# Reading a nanobody interface on a DUF6705 protein

The nanobody in this study covers a patch of strands and loops on a DUF6705 family protein from Chitinophaga. The strands offer leucine, methionine, valine and phenylalanine side chains, while the neighboring loops add charged groups, including an aspartate and an arginine. The binder, a 117-residue VHH, meets this surface with its three CDR loops and part of its framework.

Target sequence: MKTIFFLAFMLLSNLAFAQKRVAAPELAPFAGTWEYTENNQTFRIELKLGTLAMSGVTVDVLEGRLIYSANKKVVQNTLDSPKPNITNGILADKSTSVNKVQFFFHDAVKGKNGDGFLEFVPGTNDKLLWTLNNREIVSSGETVDYGFSVPVKATLRKLK

Starting binder sequence: QVQLQESGGGLVQPGGSLRLSCAASGSISNSLMLGWYRQAPGKQRELVAAILIVVGTIYADSVKGRFTISRDNAKNTVYLQMNSLKPEDTAVYYCTAQSYKDGTDYWGQGTQVTVSS

Structure prediction before any mutation:
């Protein structure tokens, strides 16, 4: 009993030595559940702190999932997707700004990617401006200007 | 599926410069990470520089201010500009790309950089 516990502890300690962590504490204020509700639309995003692991390095990130409903129909829902978070919506890494983060967005309904930002409304910690733009890419995918299946601009309020 | 090919390595004197290139067989614009690692004889492979999918860049402390990572998405190419080279920079340099779809790492074959007087 004690011997098995001791060996498991030693193995965990050894694994931890291989990782360099790239911290991004500026992402923490953005974590939470944020929602826009107007005009028969509900757009909710759930943002949480996470990490990306790569050889010898972990990187702090903000990752997110969403649900968007319009006119009583669910348009996109990634809240319970079994796929890894990185393929289900929103990903932000380090930011040079205190109150604004840039993010990568995957639109699962349209099959396209975007770039956007989340920015605190000046003087608040409970309201975020969501903005989404087409991602400039040179991939084999066709460039499409059909917009996104979710709002491209919204003011989100933090839920309790 | 994505193949990476490094070039630009070679022998250079201390204080010199080299520019490494990494050509990709497919799009790199949606990679979680694009980066350069290096491995010196008898040492573990270490991160040199990386570009994250959004805006982040990472540099090893030993290369900050001397090395610059960049990319050209139109050419599917990642670069490492290496200035003020030191003997301690001698290593095989590997290009890597991490897929956003499933986190799979792709690696090149490596290119030798030797800094010697």
């Amino acid at each position: 009993m004690k011997t098995i516990f001791f060996l498991a502890f030693m193995l965990l300690s050894n694994l931890a030595f291989a990782q360099k962590r790239v911290a991004a504490p500026e992402l923490a204020p953005f974590a939470g559940t944020w929602e826009y509700t107007e005009n028969n639309q509900t757009f909710r995003i759930e943002l949480k702190l996470g990490t990306l692991a790569m050889s010898g390095v972990t990187v702090d990130v903000l990752e997110g999932r969403l649900i968007y409903s319009a006119n009583k129909k669910v348009v996109q829902n990634t809240l319970d997707s079994p796929k890894p978070n990185i393929t289900n919506g929103i990903l932000a890494d380090k930011s040079t700004s205190v109150n604004k983060v840039q993010f990568f967005f995957h639109d699962a309904v349209k099959g396209k990617n975007g770039d956007g930002f989340l920015e605190f409304v000046p003087g608040t910690n409970d309201k975020l401006l969501w903005t989404l733009n087409n991602r400039e890419i040179v991939s084999s995918g066709e460039t499409v200007d059909y917009g996104f299946s979710v709002p491209v601009k919204a003011t989100l309020r933090k839920l309790k | 599926q994505v193949q990476l090919q490094e070039s630009g390595g070679g022998l250079v004197q201390p204080g010199g410069s080299l520019r490494l290139s990494c050509a990709a067989s497919g799009s790199i614009s949606n990679s979680l990470m694009l980066g350069w690692y290096r491995q010196a004889p008898g040492k573990q492979r270490e991160l040199v520089a990386a570009i994250l999918i959004v805006v982040g860049t990472i540099y090893a402390d030993s290369v900050k201010g001397r090395f610059t990572i960049s990319r050209d998405n139109a050419k599917n190419t990642v670069y490492l500009q290496m200035n003020s080279l030191k003997p301690e920079d001698t290593a095989v340099y590997y290009c890597t790309a991490q897929s956003y779809k499933d986190g799979t790492d792709y690696w090149g074959q490596g290119t030798q950089v030797t800094v010697s007087s």

Residues are numbered sequentially along each chain, without an antibody numbering scheme. All structures and binding effects here are computed, and none is measured. Each variant is built on and compared with the template, meaning the best design so far. Changes always refer to the binder.

## CDR3 and the rim of the site

The first variant combines S29V in CDR1 with Y100H and G103K in CDR3. Binder S29 hydrogen-bonds to target R135 through its backbone, Y100 rests against target F104, and G103 has no lasting contact. With these changes, the predicted affinity stays about where it was, and the template is kept. The valine retains the backbone bond, the histidine still lies on target F104, and the lysine finds no steady partner. A backbone bond needs no particular side chain, and one flat ring can plausibly stand in for another.

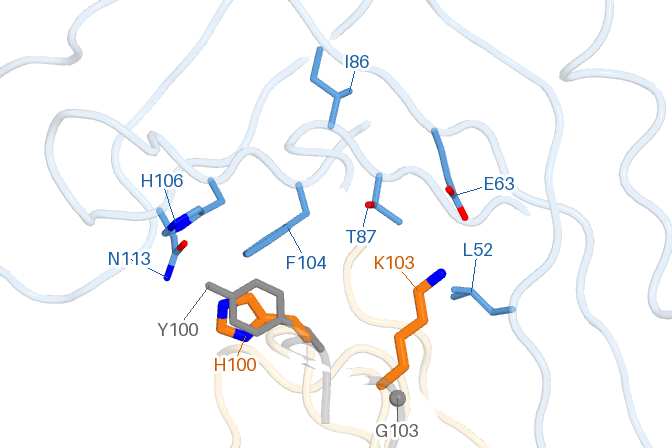
Y100H and G103K near target I86, T87, F104 and H106, with old side chains in gray, new ones in orange and target residues in blue. Throughout, dashed lines are the polar contacts of just the one model drawn; the text follows the consensus of the predictions, so the two can differ.

G103Q puts a polar side chain on that same unengaged glycine. Its computed effect on binding is roughly neutral, so it is not adopted. The glutamine only grazes target P84 and I86, whose nonpolar side chains offer little to an amide.

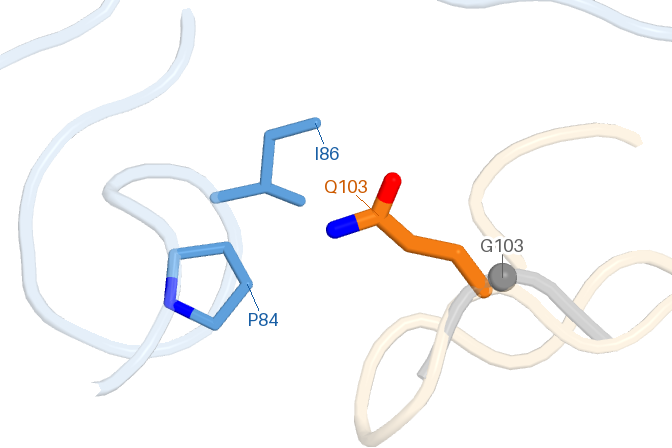
G103Q beside target P84 and I86.

## CDR2 against the strands

V54L, G56K and T57L all fall in CDR2. Binder V54 nestles among target D93, Q102, F103 and F104, the backbones of V54 and G56 hydrogen-bond to target D93, and T57 brushes target K94. Computationally, this binder compares unfavorably with the template and is set aside. It shifts on the target: the leucine at 54 moves to target D115, the lysine skims target V22 and I90, and position 57 has no steady contact. Backbone bonds to target D93 and R135 disappear, suggesting that the loop no longer sits in its original place.

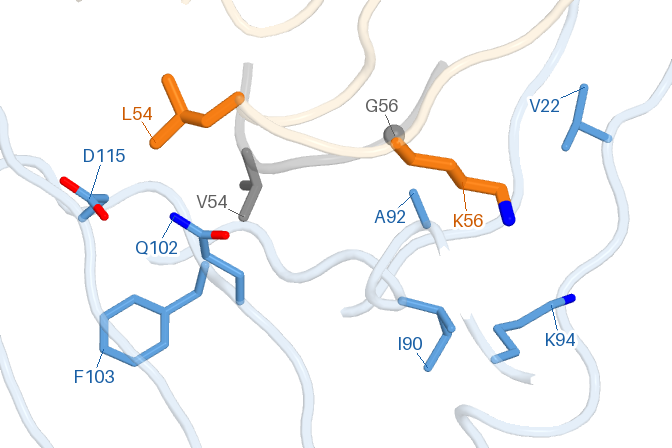
V54L and G56K with target V22, I90, Q102, F103 and D115.

Next come V55L in CDR2 and Q98E and D105N in CDR3. Binder V55 touches target Q102 and makes a backbone bond to D93, Q98 bonds to the backbone of target A53, and D105 has no regular partner. After these changes, the binder is predicted to bind much more loosely, and the template stands. In a shifted pose, the leucine lies on target V59 and I90, while positions 98 and 105 hold nothing. Glutamate cannot donate a hydrogen bond as glutamine does, and leucine may crowd CDR2, but this variant cannot separate the two.

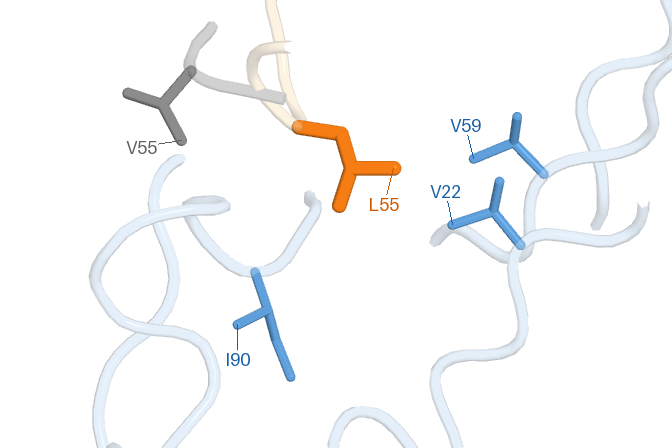
V55L with target V22, V59 and I90, the old binder laid onto the new pose.

## Where CDR1 and CDR2 meet the target

N30T and L32M in CDR1 arrive with Q98M. Binder N30 hydrogen-bonds to target R135, L32 sits against target L52 and I86, and Q98 has its bond to target A53. This variant binds far worse in the prediction and is dropped. The methionine at 98 finds target A53 and M54, but the one at 32 loses steady contact and the threonine hardly reaches target F104. The binder moves, and its backbone bonds to target R135 break. The new nonpolar contact apparently cannot replace what is lost.

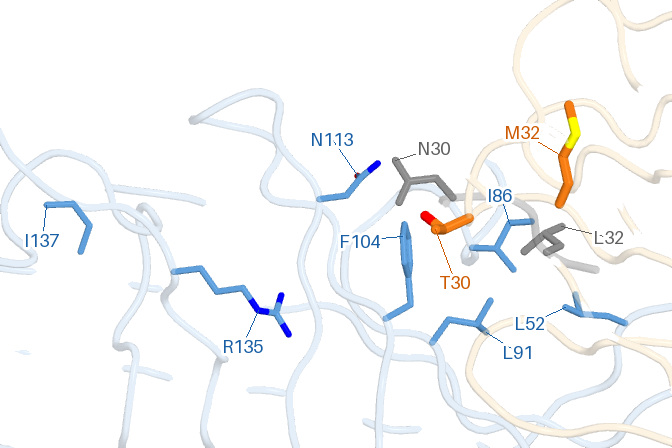
N30T and L32M with target L52, I86, F104 and R135.

N30Y, L32I and I53M revisit those CDR1 positions, with their contacts to target R135, L52 and I86. They also replace I53, which leans on target F104 and bonds to R135 through its backbone. With this trio, predicted affinity falls steeply, so the template is unchanged. The pose moves, with the tyrosine on target H106 and N113, the methionine on target T87 and F104, and the isoleucine touching only target L52. All three still make contact, so the trouble may lie in shapes that displace the loops from target R135 and D93.

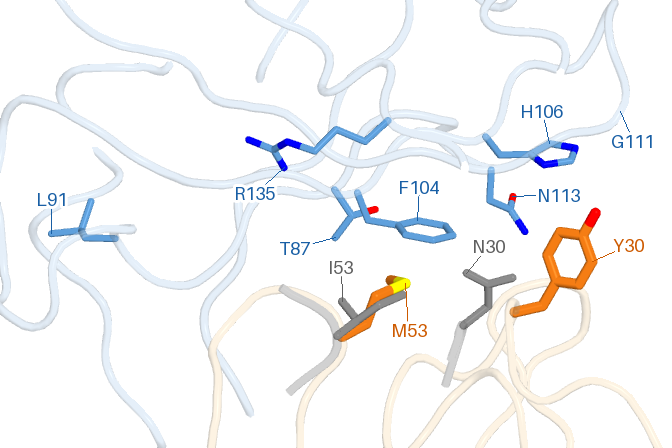
I53M and N30Y with target T87, F104, H106, N113 and R135.

V54L alone adds one carbon to the valine lodged among target D93, Q102, F103 and F104. The modelled effect on binding is strongly negative, and the valine stays. Leucine only skims target L91, A92 and Q102, the binder shifts, and both CDR1 bonds to target R135 are lost. The likely reason is that this spot fits a short, beta-branched side chain, and a longer one pushes the neighboring loop out of place too.

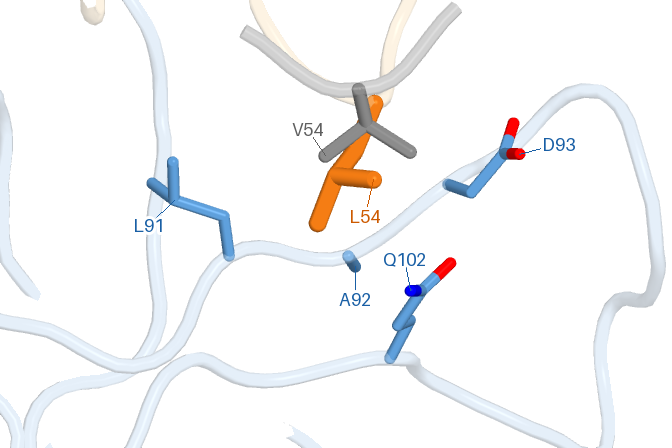
V54L with target L91, A92, D93 and Q102, the old binder laid onto the new pose.

L32D, L52A and I58L alter three nonpolar contacts: binder L32 on target L52 and I86, binder L52 on target V59 and D93, and binder I58 on target V22. Computationally, this binder falls far below the template and is discarded. No reliable pose emerges, so there are no new contacts to read. Placing a charge against nonpolar residues and trimming a leucine to alanine are both plausible costs.

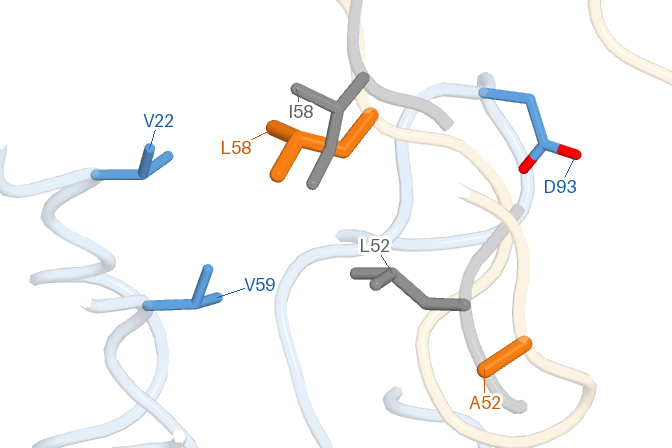
I58L and L52A with target V22, V59 and D93.

## The loops around target T87 and D93

K101H replaces a CDR3 lysine that just brushes target T87. After this change, the binder is expected to bind much as before, and the template remains. The histidine has no steady contact. Elsewhere, binder Y100 gains a bond to the backbone of target T87 and I53 reaches target L91, while N30 loses its bond to target R135. These small exchanges may cancel out.

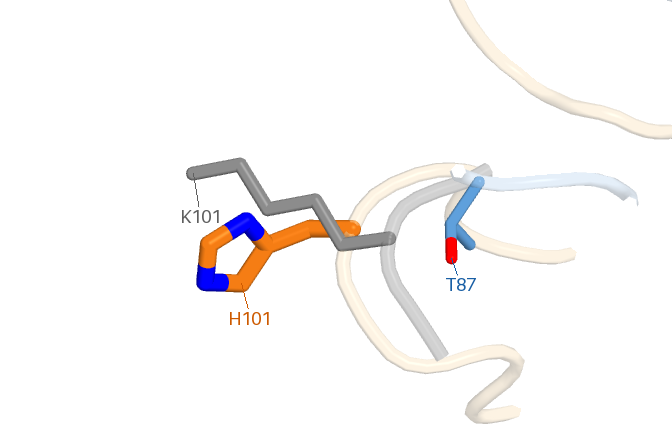
K101H near target T87.

G56R gives a long, positive side chain to the CDR2 glycine whose backbone bonds to target D93. The G56R variant is predicted to bind better, and it becomes the template. The arginine lies along target D93 and K94 and forms a salt bridge with D93. Binder I58 gains target V59, although binder L52 loses contacts and V54 loses its backbone bond to target D93. Added packing and complementary charge probably outweigh those losses. The earlier lysine here made no such bridge, but it came with V54L and T57L in a shifted pose.

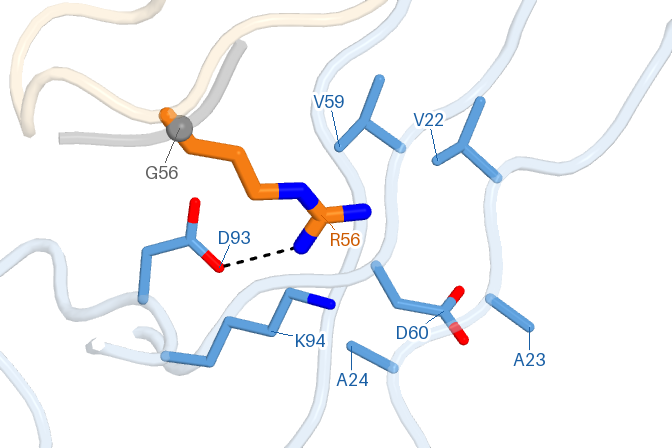
G56R with target V22, A23, D93 and K94.

V54L is now tried on the template carrying R56, where the valine contacts target D93, Q102, F103 and F104 and has a backbone bond to Q102. With leucine, the computed affinity falls, and the change is not kept. The side chain touches target Q102 and D115 but leaves both phenylalanines, and binder S29, N30 and I53 lose their bonds to target R135. The arginine does not appear to make room for a longer residue here.

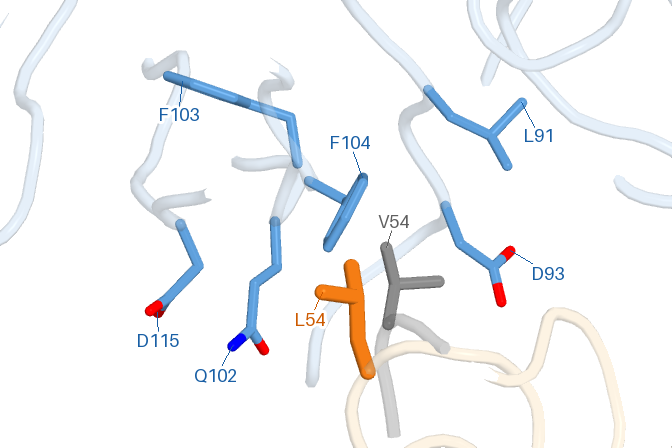
V54L with target D93, Q102, F103, F104 and D115.

## CDR1 and the surrounding nonpolar patches

S29R replaces the serine whose backbone bonds to target R135. Its predicted effect on binding is about neutral, leaving the template as it is. The arginine keeps that bond and adds a salt bridge to target E136. A charge pair on a loop may earn little, since water competes for both partners and a flexible side chain must be held still.

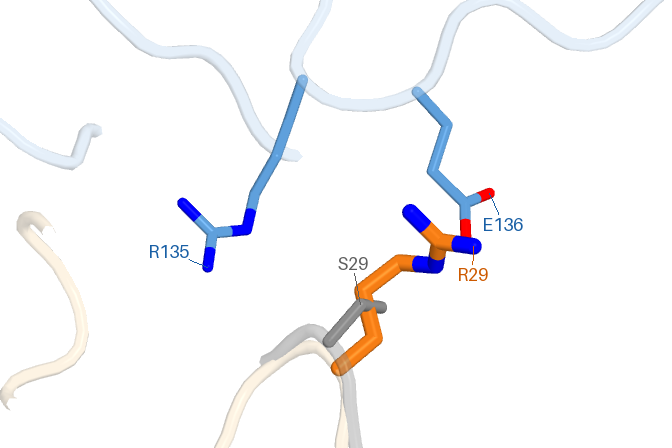
S29R with target R135 and E136.

N30Y and L32N are combined with Y59W in CDR2. In the template, N30 bonds to target R135, L32 rests on target I86, and Y59 has no lasting contact. Computationally, this binder compares very poorly with the template and goes no further. In a shifted pose, the tyrosine lies on target F104, N113 and G114, the asparagine meets target L52, and the tryptophan's backbone bonds to target K20. Backbone bonds to target R135 vanish, again suggesting that positions 30 and 32 help seat the loops.

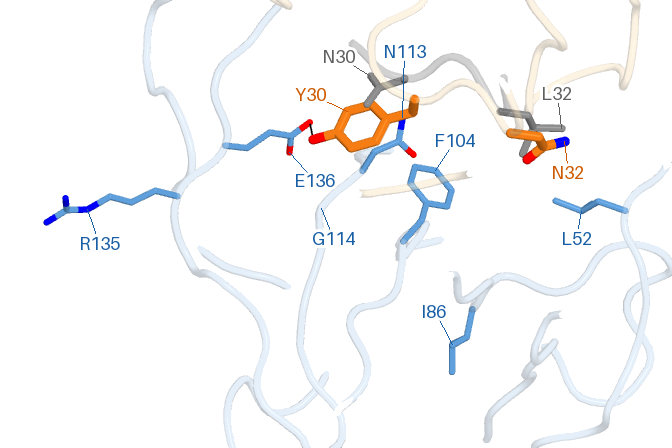
N30Y and L32N with target L52, I86, F104, N113 and R135.

S29R returns with M33Y in CDR1 and G103L in CDR3. Binder S29 has its backbone bond to target R135, M33 lies on target M54, and G103 is unengaged. After these changes, the binder is predicted to bind more tightly, and all three enter the template. The tyrosine spans target L52 and M54, and the leucine covers target P84, I86 and T87. R29 keeps the backbone bond without bridging to target E136, while binder R56 trades its salt bridge for a bond to the backbone of target A23. Since S29R alone was neutral, broader nonpolar packing at 33, 103 or both is the likely source, though neither change is tested alone.

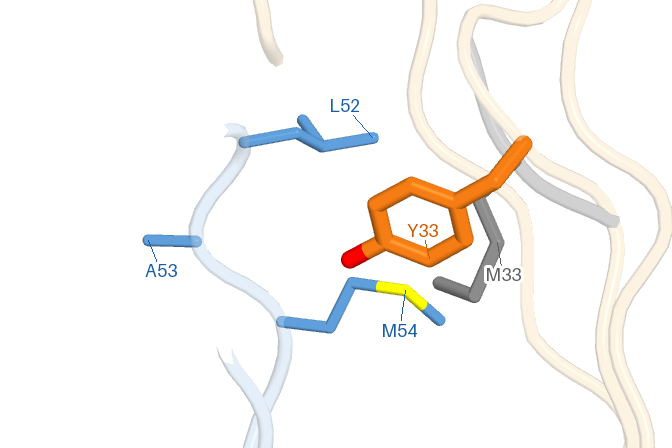
M33Y with target L52, A53 and M54.

On this template, V54L replaces a valine that touches target A92, D93, Q102, F103 and F104. The variant binds far worse in the model, so valine is retained. Leucine holds only target Q102 and F103, and binder R29 and N30 lose their bonds to target R135. Binder R56 regains its salt bridge to target D93, but that seems unable to offset the poorer fit.

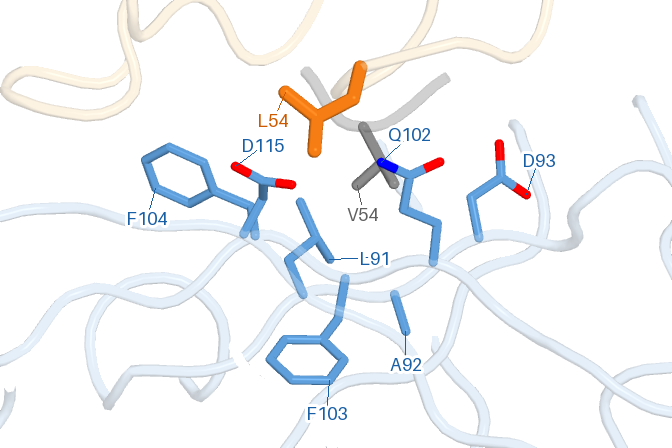
V54L with target A92, D93, Q102, F103 and F104.

L32A shortens the leucine lying against target L52 and I86. With alanine, predicted affinity drops sharply, and the template keeps its leucine. The methyl group scarcely reaches target L52 and N88, the pose shifts, and CDR2 loses contacts with target D93 and R135. This isolated change suggests that leucine's bulk supports the placement of the whole binder.

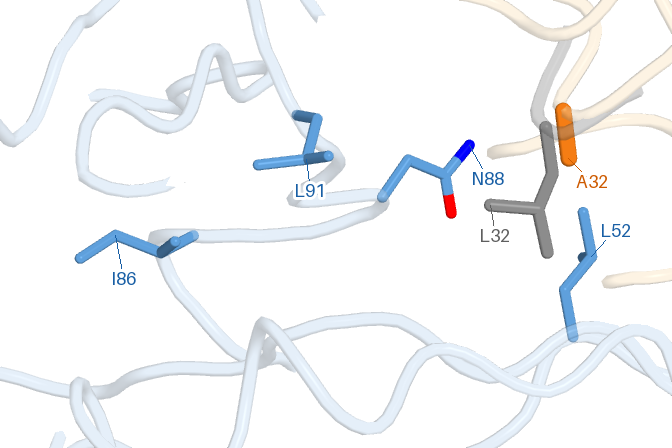
L32A with target L52, I86, N88 and L91.

## The assembled interface

The best design carries S29R, M33Y, G56R and G103L. It is predicted to bind better than the starting nanobody, and its interface is modelled with confidence.

Final binder sequence: QVQLQESGGGLVQPGGSLRLSCAASGSIRNSLYLGWYRQAPGKQRELVAAILIVVRTIYADSVKGRFTISRDNAKNTVYLQMNSLKPEDTAVYYCTAQSYKDLTDYWGQGTQVTVSS

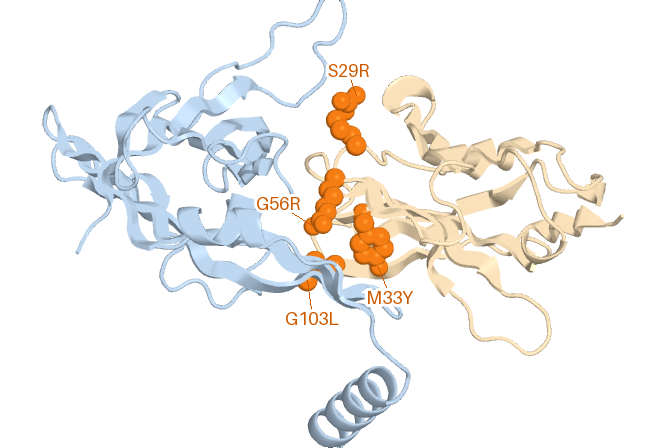
The whole final complex, with the target in pale blue, the binder in pale orange and the side chains that differ from the start as orange spheres.

## What this target wants

The predictions favor a closely fitted nonpolar core. Binder position 54 wants a compact valine against target A92, D93 and Q102 through F104, and position 32 wants a leucine reaching target L52 and I86. Both go with a pose in which binder residues 29, 30 and 53 hydrogen-bond to target R135. Binder L52 and I58 and framework residues Y37 and L47 extend the contact, though none is tested alone.

Around that core, the predictions favor arginine at 56, lying along target D93 and K94, whether or not it forms a salt bridge. They also favor, as a pair, tyrosine at 33 over target L52 and M54 and leucine at 103 over target P84, I86 and T87. Positions 29 and 101 tolerate the replacements tried, and histidine appears acceptable at 100.

The changes to avoid are leucine at 54, which lowers predicted binding on every template, and alanine at 32. Every other replacement at 32, and every one at 30 or 98, also fares badly, though always alongside other changes. On this surface, the predictions favor adding contact at the edges while leaving the seating of CDR1 and CDR2 undisturbed.